Mutating a minibinder against ribosomal protein uL24

The surface that this binder covers on uL24, a protein of the large ribosomal subunit, is made of short strands, loops and a small helical turn, with nonpolar side chains lying among lysines and arginines. The binder has 93 residues and meets the target mainly through its second and third helices and the loop between them.

Target sequence: MAAKIRKGDKVIVLSGRDKGRTGEVFEVRPDAGKALVRGINVVKRHQKQTQTQEGGIISKEAPIDLSNIAIVGKDGKPTRVGFKILADGKKVRVAKRSGAEIDG

Starting binder sequence: GESRRFLRRARRFLRRARRYLRSVPPELSADMQQRFRLVASHFGVDDEEGEEDFEDLDEEELAYMRRIAENFMRDFRRFQRRIRREMRRRRRQ

Predicted structure:
């Protein structure tokens, strides 16, 4: 499981038509190994007009496999995630390549 | 362990993939080159001065990295098959 990726993380897409694009994770589905990323893996559905809704083509994010995304570092490249224990004993996530904190 | 050994093999695969991509006409490989750069960056292969070590990864990160590598290797092998078919087609024309 890619347990390092959390809601709110900025990620970059590693494969598919959206590869190279970035977005914010707004939902993680750990049981399925998937996440929803704002503006990524958007699918279009035709929605019929109803009395309360104007019909037409709607867009929404479809789930994307966690193995197709990675935390993006400050350099805009995919990075691995590690942990660092701060002087006060607090554990924070860091980008492995740079050592930079992700959570702060 | 087995996962770290796999990731080292995956890194070697990525280095071979880089060499292969240099030999493919750019118009046929642009999409795979972008894919390669993203994965290679994650594995530290695009940085020739440093070689990242997988010894400090926990088991969850190892499994995650393994899935990324497996997905790329599968896609790259499909790409290679497609390129071989295309190059055969071009020679017959």
């Amino acid at each position: 499981m890619a347990a390092k990726i959390r809601k709110g993380d900025k990620v970059i897409v590693l494969s598919g038509r959206d590869k190279g694009r970035t977005g914010e994770v707004f939902e993680v589905r750990p049981d399925a190994g998937k996440a929803l990323v704002r503006g990524i893996n958007v699918v279009k559905r035709h929605q019929k007009q109803t009395q309360t809704q104007e019909g037409g083509i709607i867009s929404k994010e479809a789930p994307i496999d966690l193995s197709n995304i990675a935390i993006v570092g400050k350099d805009g490249k995919p990075t691995r995630v590690g942990f660092k224990i701060l002087a006060d004993g607090k554990k924070v996530r860091v980008a492995k390549r740079s050592g930079a904190e992700i959570d702060g | 362990g087995e996962s770290r050994r796999f990731l080292r093999r995956a890194r070697r695969f990525l280095r071979r993939a880089r060499r292969y991509l240099r030999s493919v006409p750019p118009e046929l490989s642009a999409d795979m080159q972008q894919r390669f750069r993203l994965v290679a960056s994650h594995f530290g292969v695009d940085d020739e001065e440093g070689e990242e070590d997988f010894e400090d990864l926990d088991e969850e990160e190892l499994a995650y990295m393994r899935r990324i590598a497996e997905n790329f290797m599968r896609d790259f092998r499909r790409f290679q098959r497609r390129i071989r078919r295309e190059m055969r087609r071009r020679r017959r024309q």

Every structure and binding outcome here comes from computation, with nothing measured at the bench. Each mutant is made from and compared with the reference, the best design so far, which is initially the starting binder.

Problem: Binder Leu38, in helix 2, rests against target Ile12, Leu14, Lys19, Gly20 and Pro78. Binder Met65 lies on target Arg80, while binder Leu57 grazes that arginine and Glu61 grazes target Lys4 and Val81. What do L38Q, L57F, E61P and M65A do together?

Solution: They are predicted to be strongly deleterious, leaving no reliable binding pose. A polar amide on a nonpolar patch is a plausible cause, as is a proline in helix 3, but the effects cannot be separated.

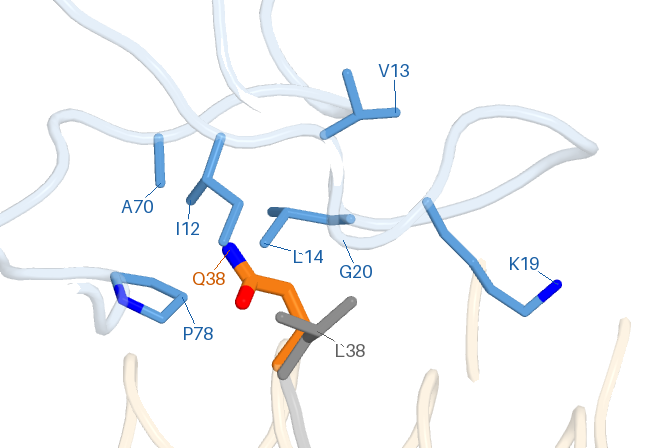
L38Q overlaid on the reference pose near target Ile12, Leu14 and Pro78, with the old side chain gray, the new one orange and target residues blue. Each close-up shows one of several predicted models, with close polar atoms joined by dashes; only those that persist from model to model count as bonds in the text.

Problem: Asp46, in the binder's loop, forms a salt bridge with target Lys77. How does the longer acid of D46E fare?

Solution: The mutation is predicted to be neutral and is not kept. Glutamate makes the same bridge, so the extra reach seems to add nothing.

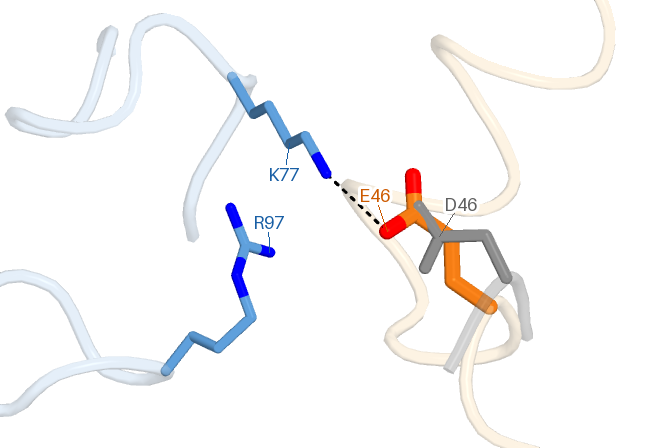
D46E beside target Lys77 and Arg97.

Problem: Binder Leu38 covers the patch around target Leu14, and the backbone of binder Ser41 hydrogen-bonds to target Arg97. In helix 3, Arg67 and Ile68 lean on target Ser67, with Ile68 also reaching Leu14. What follows from L38E, S41H, R67H and I68T?

Solution: This set is predicted to be strongly deleterious, and the binder cannot be placed with confidence. Charge at position 38 and a smaller, polar residue at 68 may strip target Leu14 of its nonpolar partners.

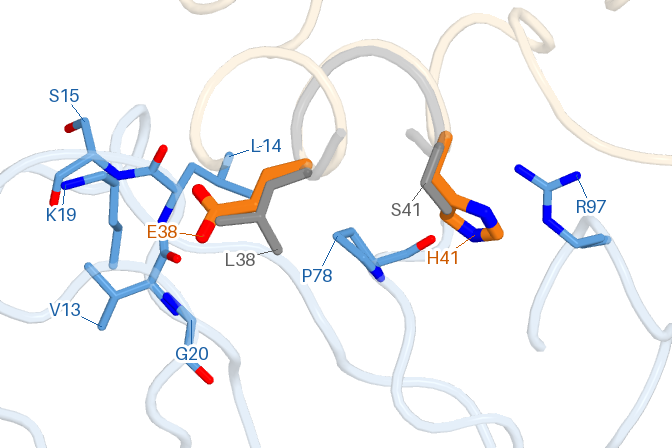
L38E and S41H overlaid on the reference pose near target Leu14, Pro78 and Arg97.

Problem: Binder Arg35, in helix 2, hydrogen-bonds to the backbone of target Leu14 and touches Ser15 and Lys19. Binder Ser41 bonds to target Arg97, and binder Met65 meets target Arg80. What about R35Q, S41A and M65Y?

Solution: The trio is predicted to be beneficial and becomes the reference. Gln35 loses the hydrogen bond but keeps its other contacts, Ala41 keeps its backbone bond and adds packing against target Pro78, and Tyr65 lies on Arg80. Alanine's preference for helices and tyrosine's broad face could both help, though neither is tested alone.

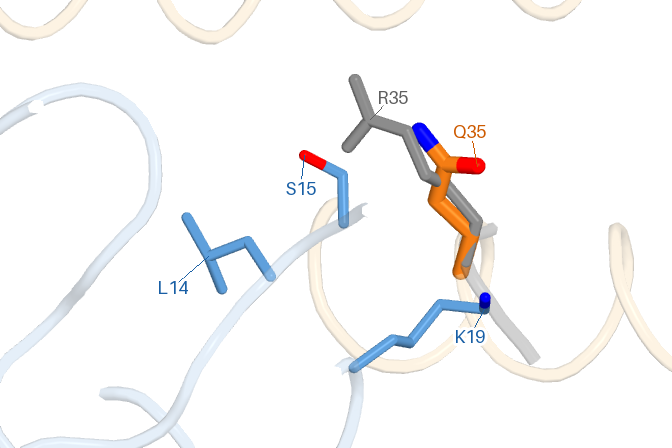
R35Q with target Leu14, Ser15 and Lys19.

Problem: In this reference, binder Pro26 in helix 2, Asp46 in the loop, and Glu61 and Ile83 in helix 3 all lack a lasting target contact. What is the effect of P26E, D46E, E61D and I83V?

Solution: The combination is predicted to be beneficial, and all four carry forward. Asp61 skims target Met1 through Lys4, while binder His42, Glu60 and Tyr64 gain contacts with target Thr79, Met1 and Ala3, respectively. A closer fit at the target's N-terminus may contribute, but no single mutation can be credited.

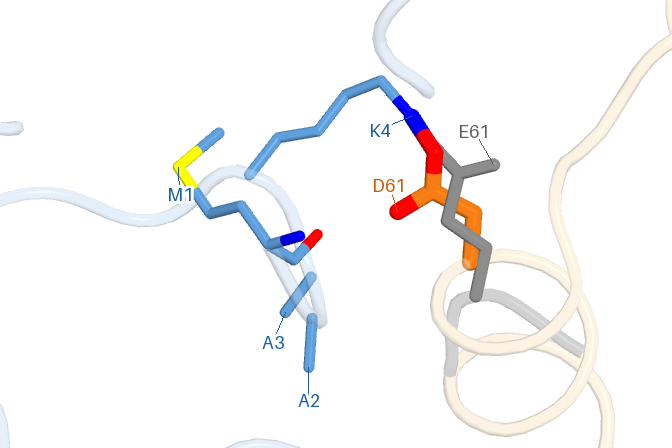
E61D near target Met1, Ala2, Ala3 and Lys4.

Problem: Binder His42, in helix 2, sits against target Ala70, Pro78, Thr79 and Arg80, and binder Ile68 against target Leu14 and Ser67. In the binder's loop, Glu48 has no regular partner and Glu52 brushes Arg80. How do H42M, E48I, E52S and I68Y fare?

Solution: Their net effect is predicted to be neutral, so the reference stands. Met42 makes a backbone hydrogen bond to target Arg80, and Tyr68 bonds to the backbone of target Leu66 and Ile69. Losses elsewhere, including binder Tyr64's packing with target Ala3 and Leu66, may offset the gains.

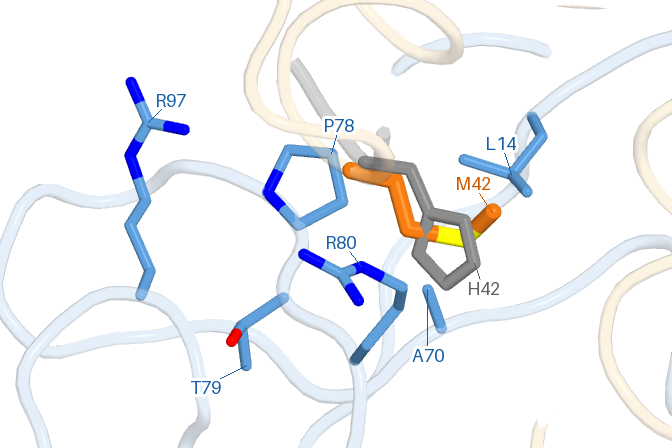
H42M among target Ala70, Pro78, Thr79 and Arg80.

Problem: Binder Tyr64, in helix 3, contacts target Ala3, Leu66 and Ser67 and hydrogen-bonds to the backbone of Ile69. What does Y64E do?

Solution: This one mutation is predicted to be strongly deleterious, and no credible complex emerges. Glutamate has neither the ring nor the hydrogen-bond donor, which suggests that the interface depends on one or both.

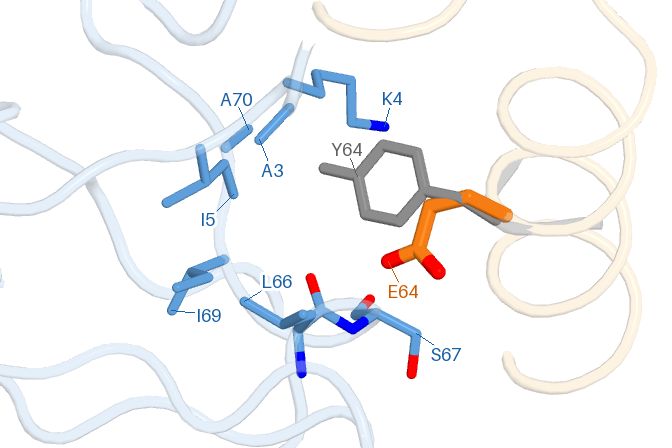
Y64E with target Ala3, Leu66, Ser67 and Ile69.

Problem: Binder Ala41 touches target Pro78 and bonds through its backbone to target Arg97. What happens with A41M?

Solution: The change is predicted to be deleterious and is dropped. Methionine reaches target Lys77 as well as Pro78, but the Arg97 bond disappears and binder Leu38 loses target Gly20. The longer side chain probably nudges helix 2 out of position.

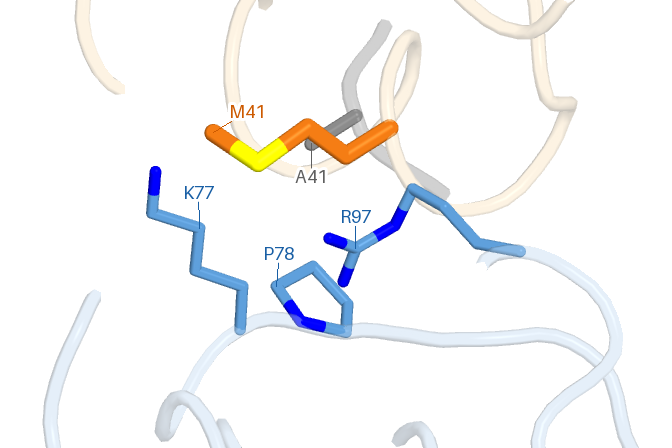
A41M beside target Lys77, Pro78 and Arg97.

Problem: Binder His42 still lies against target Ala70, Pro78, Thr79 and Arg80. How does H42F compare?

Solution: Phenylalanine is predicted to be beneficial, and this mutant is the new reference. Phe42 keeps those neighbours and adds a backbone hydrogen bond to Arg80. Binder Ala41 gains target Lys77, although binder Tyr65 loses a bond to the backbone of target Val81. A nonpolar ring likely suits the alanine and proline better than a polar imidazole does.

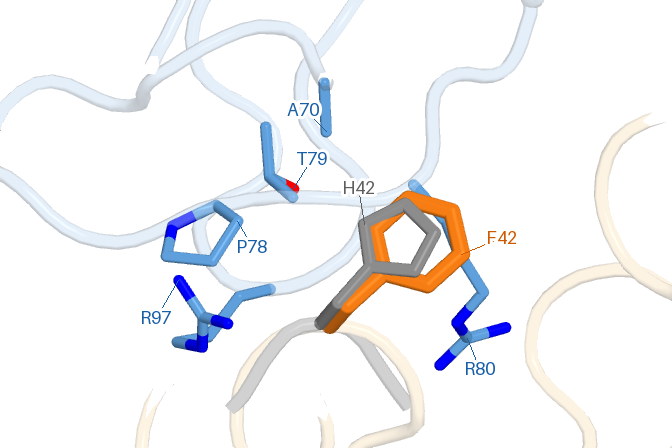
H42F among target Ala70, Pro78, Thr79 and Arg80.

Problem: Binder Gln35 touches target Ser15 and Lys19, binder Asp61 touches target Met1, and Phe54 in the binder's loop has no stable target contact. What comes of Q35R, F54D and D61E?

Solution: The mutant is predicted to be neutral and is set aside. Arg35 regains its bond to the backbone of target Leu14, Glu61 stays on Met1, and Asp54 remains free. The restored bond apparently brings little in this combination.

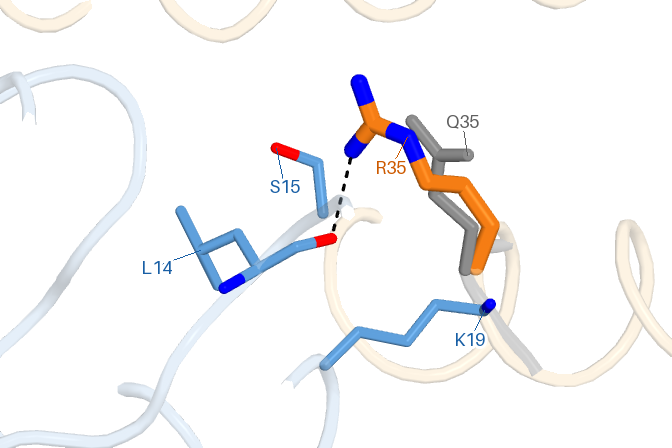
Q35R with target Leu14, Ser15 and Lys19.

Problem: Binder Asp31, in helix 2, forms a salt bridge with target Lys19. Binder Phe42 covers the site around target Pro78, and binder Arg67 and Ile68 meet target Ser67. What is expected of D31W, F42D, R67D and I68M?

Solution: Together they are predicted to be strongly deleterious, with no dependable pose. Putting a carboxylate in place of the nonpolar ring is probably costly, and the lost salt bridge may add to the damage.

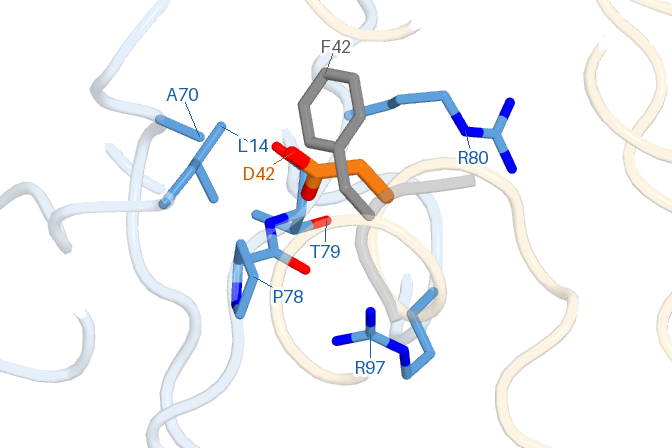
F42D overlaid on the reference pose near target Ala70, Pro78 and Arg80.

Problem: Binder Phe54 has no persistent partner on the target. Does F54M make a difference?

Solution: It is predicted to be neutral, and the reference is unchanged. Methionine just reaches target Arg80, presumably too lightly to matter.

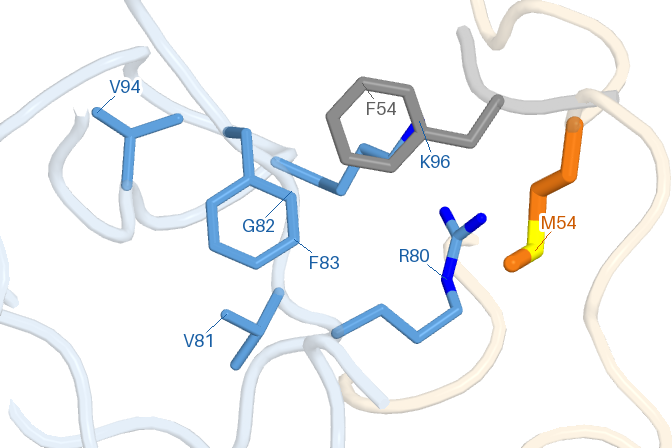
F54M near target Arg80, Val81 and Lys96.

Problem: Binder Leu7, in helix 1, grazes target Arg80. In helix 3, Asp61 contacts target Met1 and Asn71 hydrogen-bonds to target Ser67. What do L7D, D61M and N71Y bring?

Solution: This group is predicted to be strongly deleterious, and the binder's placement becomes uncertain. Bulky Tyr71 may disrupt the bond to Ser67, or charged Asp7 may unsettle the binder's fold, but the cause is unresolved.

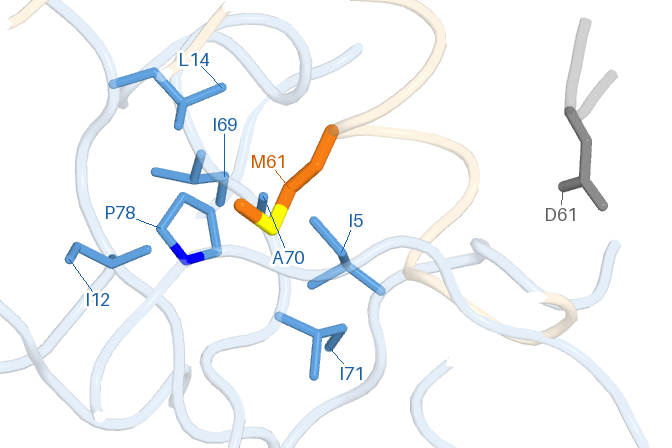
D61M overlaid on the reference pose, with target Ile5, Leu14 and Ile69.

Problem: Binder Asp58 and Asp61 both lie against target Met1, while Gln33 in helix 2 makes no consistent contact. How do Q33R, D58E and D61E turn out?

Solution: They are predicted to be neutral and are not retained. Arg33 finds no partner, Glu58 stays on Met1, and Glu61 skims target Met1, Lys4 and Val81. This edge of the interface seems to accept acids of either length.

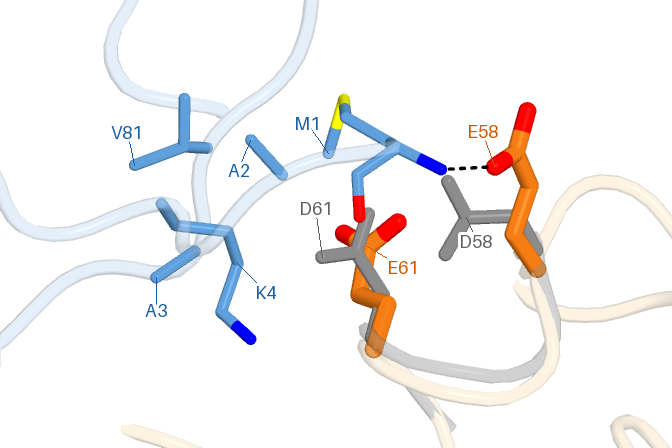
D58E and D61E near target Met1, Lys4 and Val81.

Problem: What if D61G removes the binder side chain that rests on target Met1 from position 61?

Solution: The removal is predicted to be neutral, and Asp61 stays. Glycine makes only a glancing contact with target Ala2, so the aspartate's packing appears dispensable.

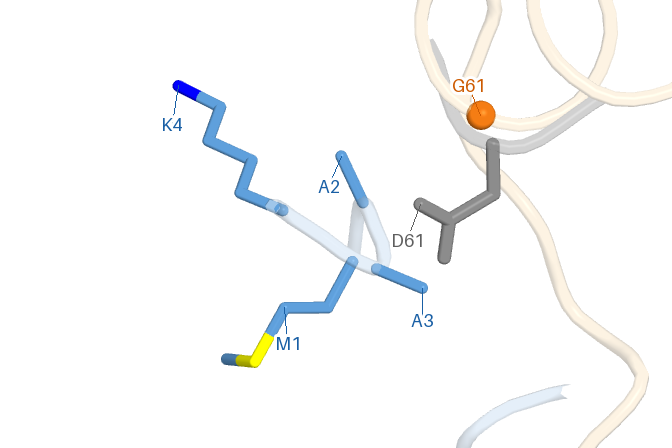
D61G with target Met1, Ala2, Ala3 and Lys4.

Problem: F54G takes a ring with no lasting target contact out of the binder's loop. What is the result?

Solution: This too is predicted to be neutral and is not adopted. Gly54 has no partner, though binder Glu46 now meets target Lys77 and binder Glu55 pairs with target Arg80. The loop can probably rearrange with little gain or cost.

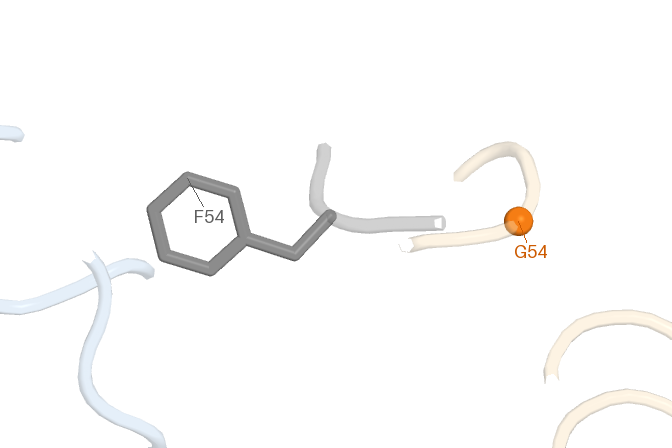
F54G, with the old binder overlaid on the new pose and no target residue near enough to draw.

Problem: Binder Asp31 pairs with target Lys19, while binder Glu60 brushes target Met1 and Asp61 rests on it. What do D31Y, E60Q and D61G do?

Solution: The mutant is predicted to be strongly deleterious, without a trustworthy pose. Since D61G alone is neutral, suspicion falls on the other mutations or on the combination. Loss of the Lys19 salt bridge is the likeliest reason, given how slight Glu60's contact is.

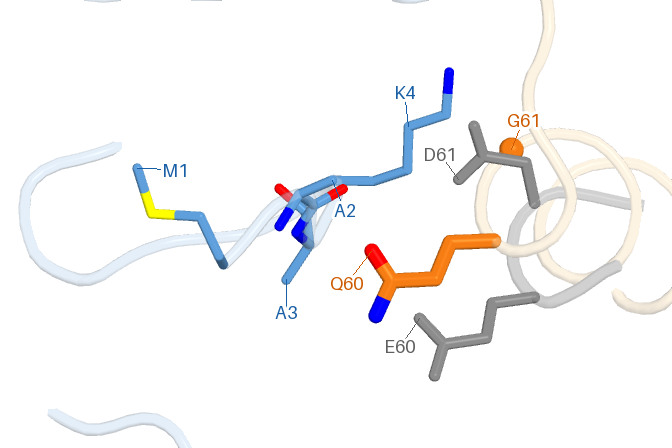
D61G and E60Q near target Met1 through Lys4.

Problem: Binder Asp47, in the loop, forms a salt bridge with target Arg97. Binder Gln35 meets target Ser15 and Lys19, and binder Asp61 meets target Met1. How do Q35R, D47G and D61E compare with the reference?

Solution: The set is predicted to be neutral and is left behind. Arg35 again bonds to the backbone of target Leu14, Gly47 loses the bridge, and Glu61 only grazes Met1. These changes may cancel, or each may be minor.

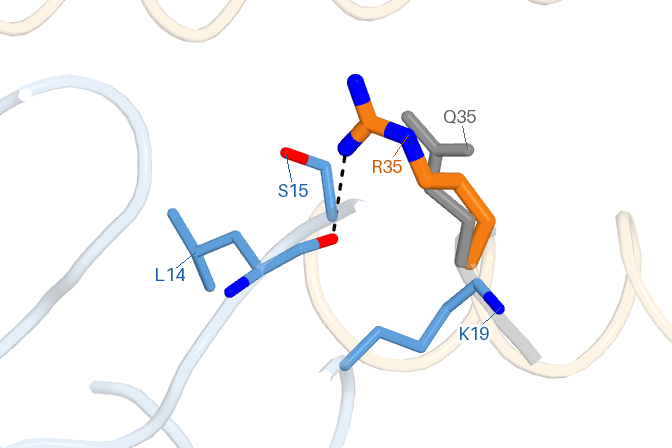
Q35R beside target Leu14, Ser15 and Lys19.

Problem: Binder Phe42 contacts target Ala70 and Pro78 through Arg80. Binder Asp53 touches target Lys96, binder Asp61 touches target Met1, and binder Phe54 is free. What follows from F42H, D53E, F54D and D61E?

Solution: These mutations are predicted to be deleterious and are discarded. His42 lacks the Thr79 contact and the backbone bond to Arg80. New salt bridges to target Lys4, Arg80 and Lys96 apparently fail to compensate, which fits the advantage of H42F on its own.

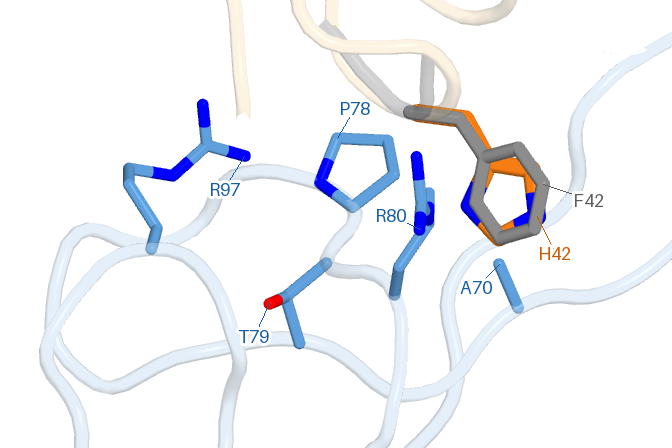
F42H among target Ala70, Pro78, Thr79 and Arg80.

The best design overall is the reference established by H42F, carrying P26E, R35Q, S41A, H42F, D46E, E61D, M65Y and I83V. Together these are predicted to be strongly beneficial relative to the start, and the interface is modelled with confidence.

Final binder sequence: GESRRFLRRARRFLRRARRYLRSVPEELSADMQQQFRLVAAFFGVEDEEGEEDFEDLDEEDLAYYRRIAENFMRDFRRFQRRVRREMRRRRRQ

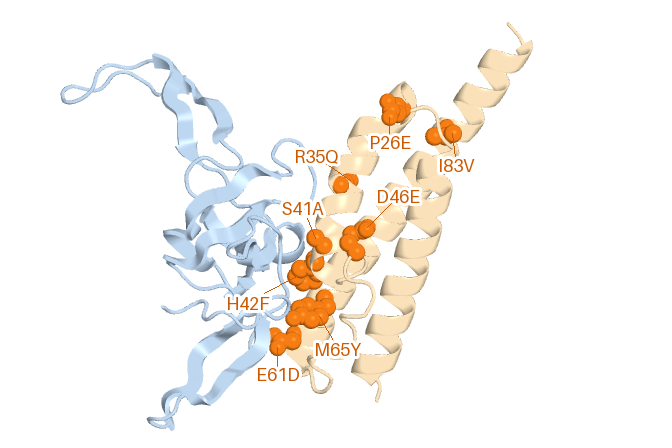
The final complex, with the target pale blue, the binder pale orange and side chains that differ from the start as orange spheres.

For this target, the predictions favor a nonpolar centre bordered by specific polar contacts. On binder helix 2, that means leucine at 38 over target Ile12 and Leu14, phenylalanine at 42 against target Ala70 and Pro78, and a small residue such as alanine at 41. On helix 3, it means tyrosine at 64, which both packs and bonds to the backbone of target Ile69. Single mutations support the choices at 41, 42 and 64. Support for binder Leu38, Tyr65, Asn71, a large nonpolar side chain at 68 and an acid at 31 facing target Lys19 is less direct, because it comes from combined mutations.

The predictions leave more freedom at binder positions 35, 46, 54 and 61, and extra salt bridges from the loop bring no clear advantage despite the target's many basic residues. They favor avoiding an acid at 64 and a long side chain at 41 and, less certainly, polar residues at 38, an acid at 42 and aromatic replacements for Asp31.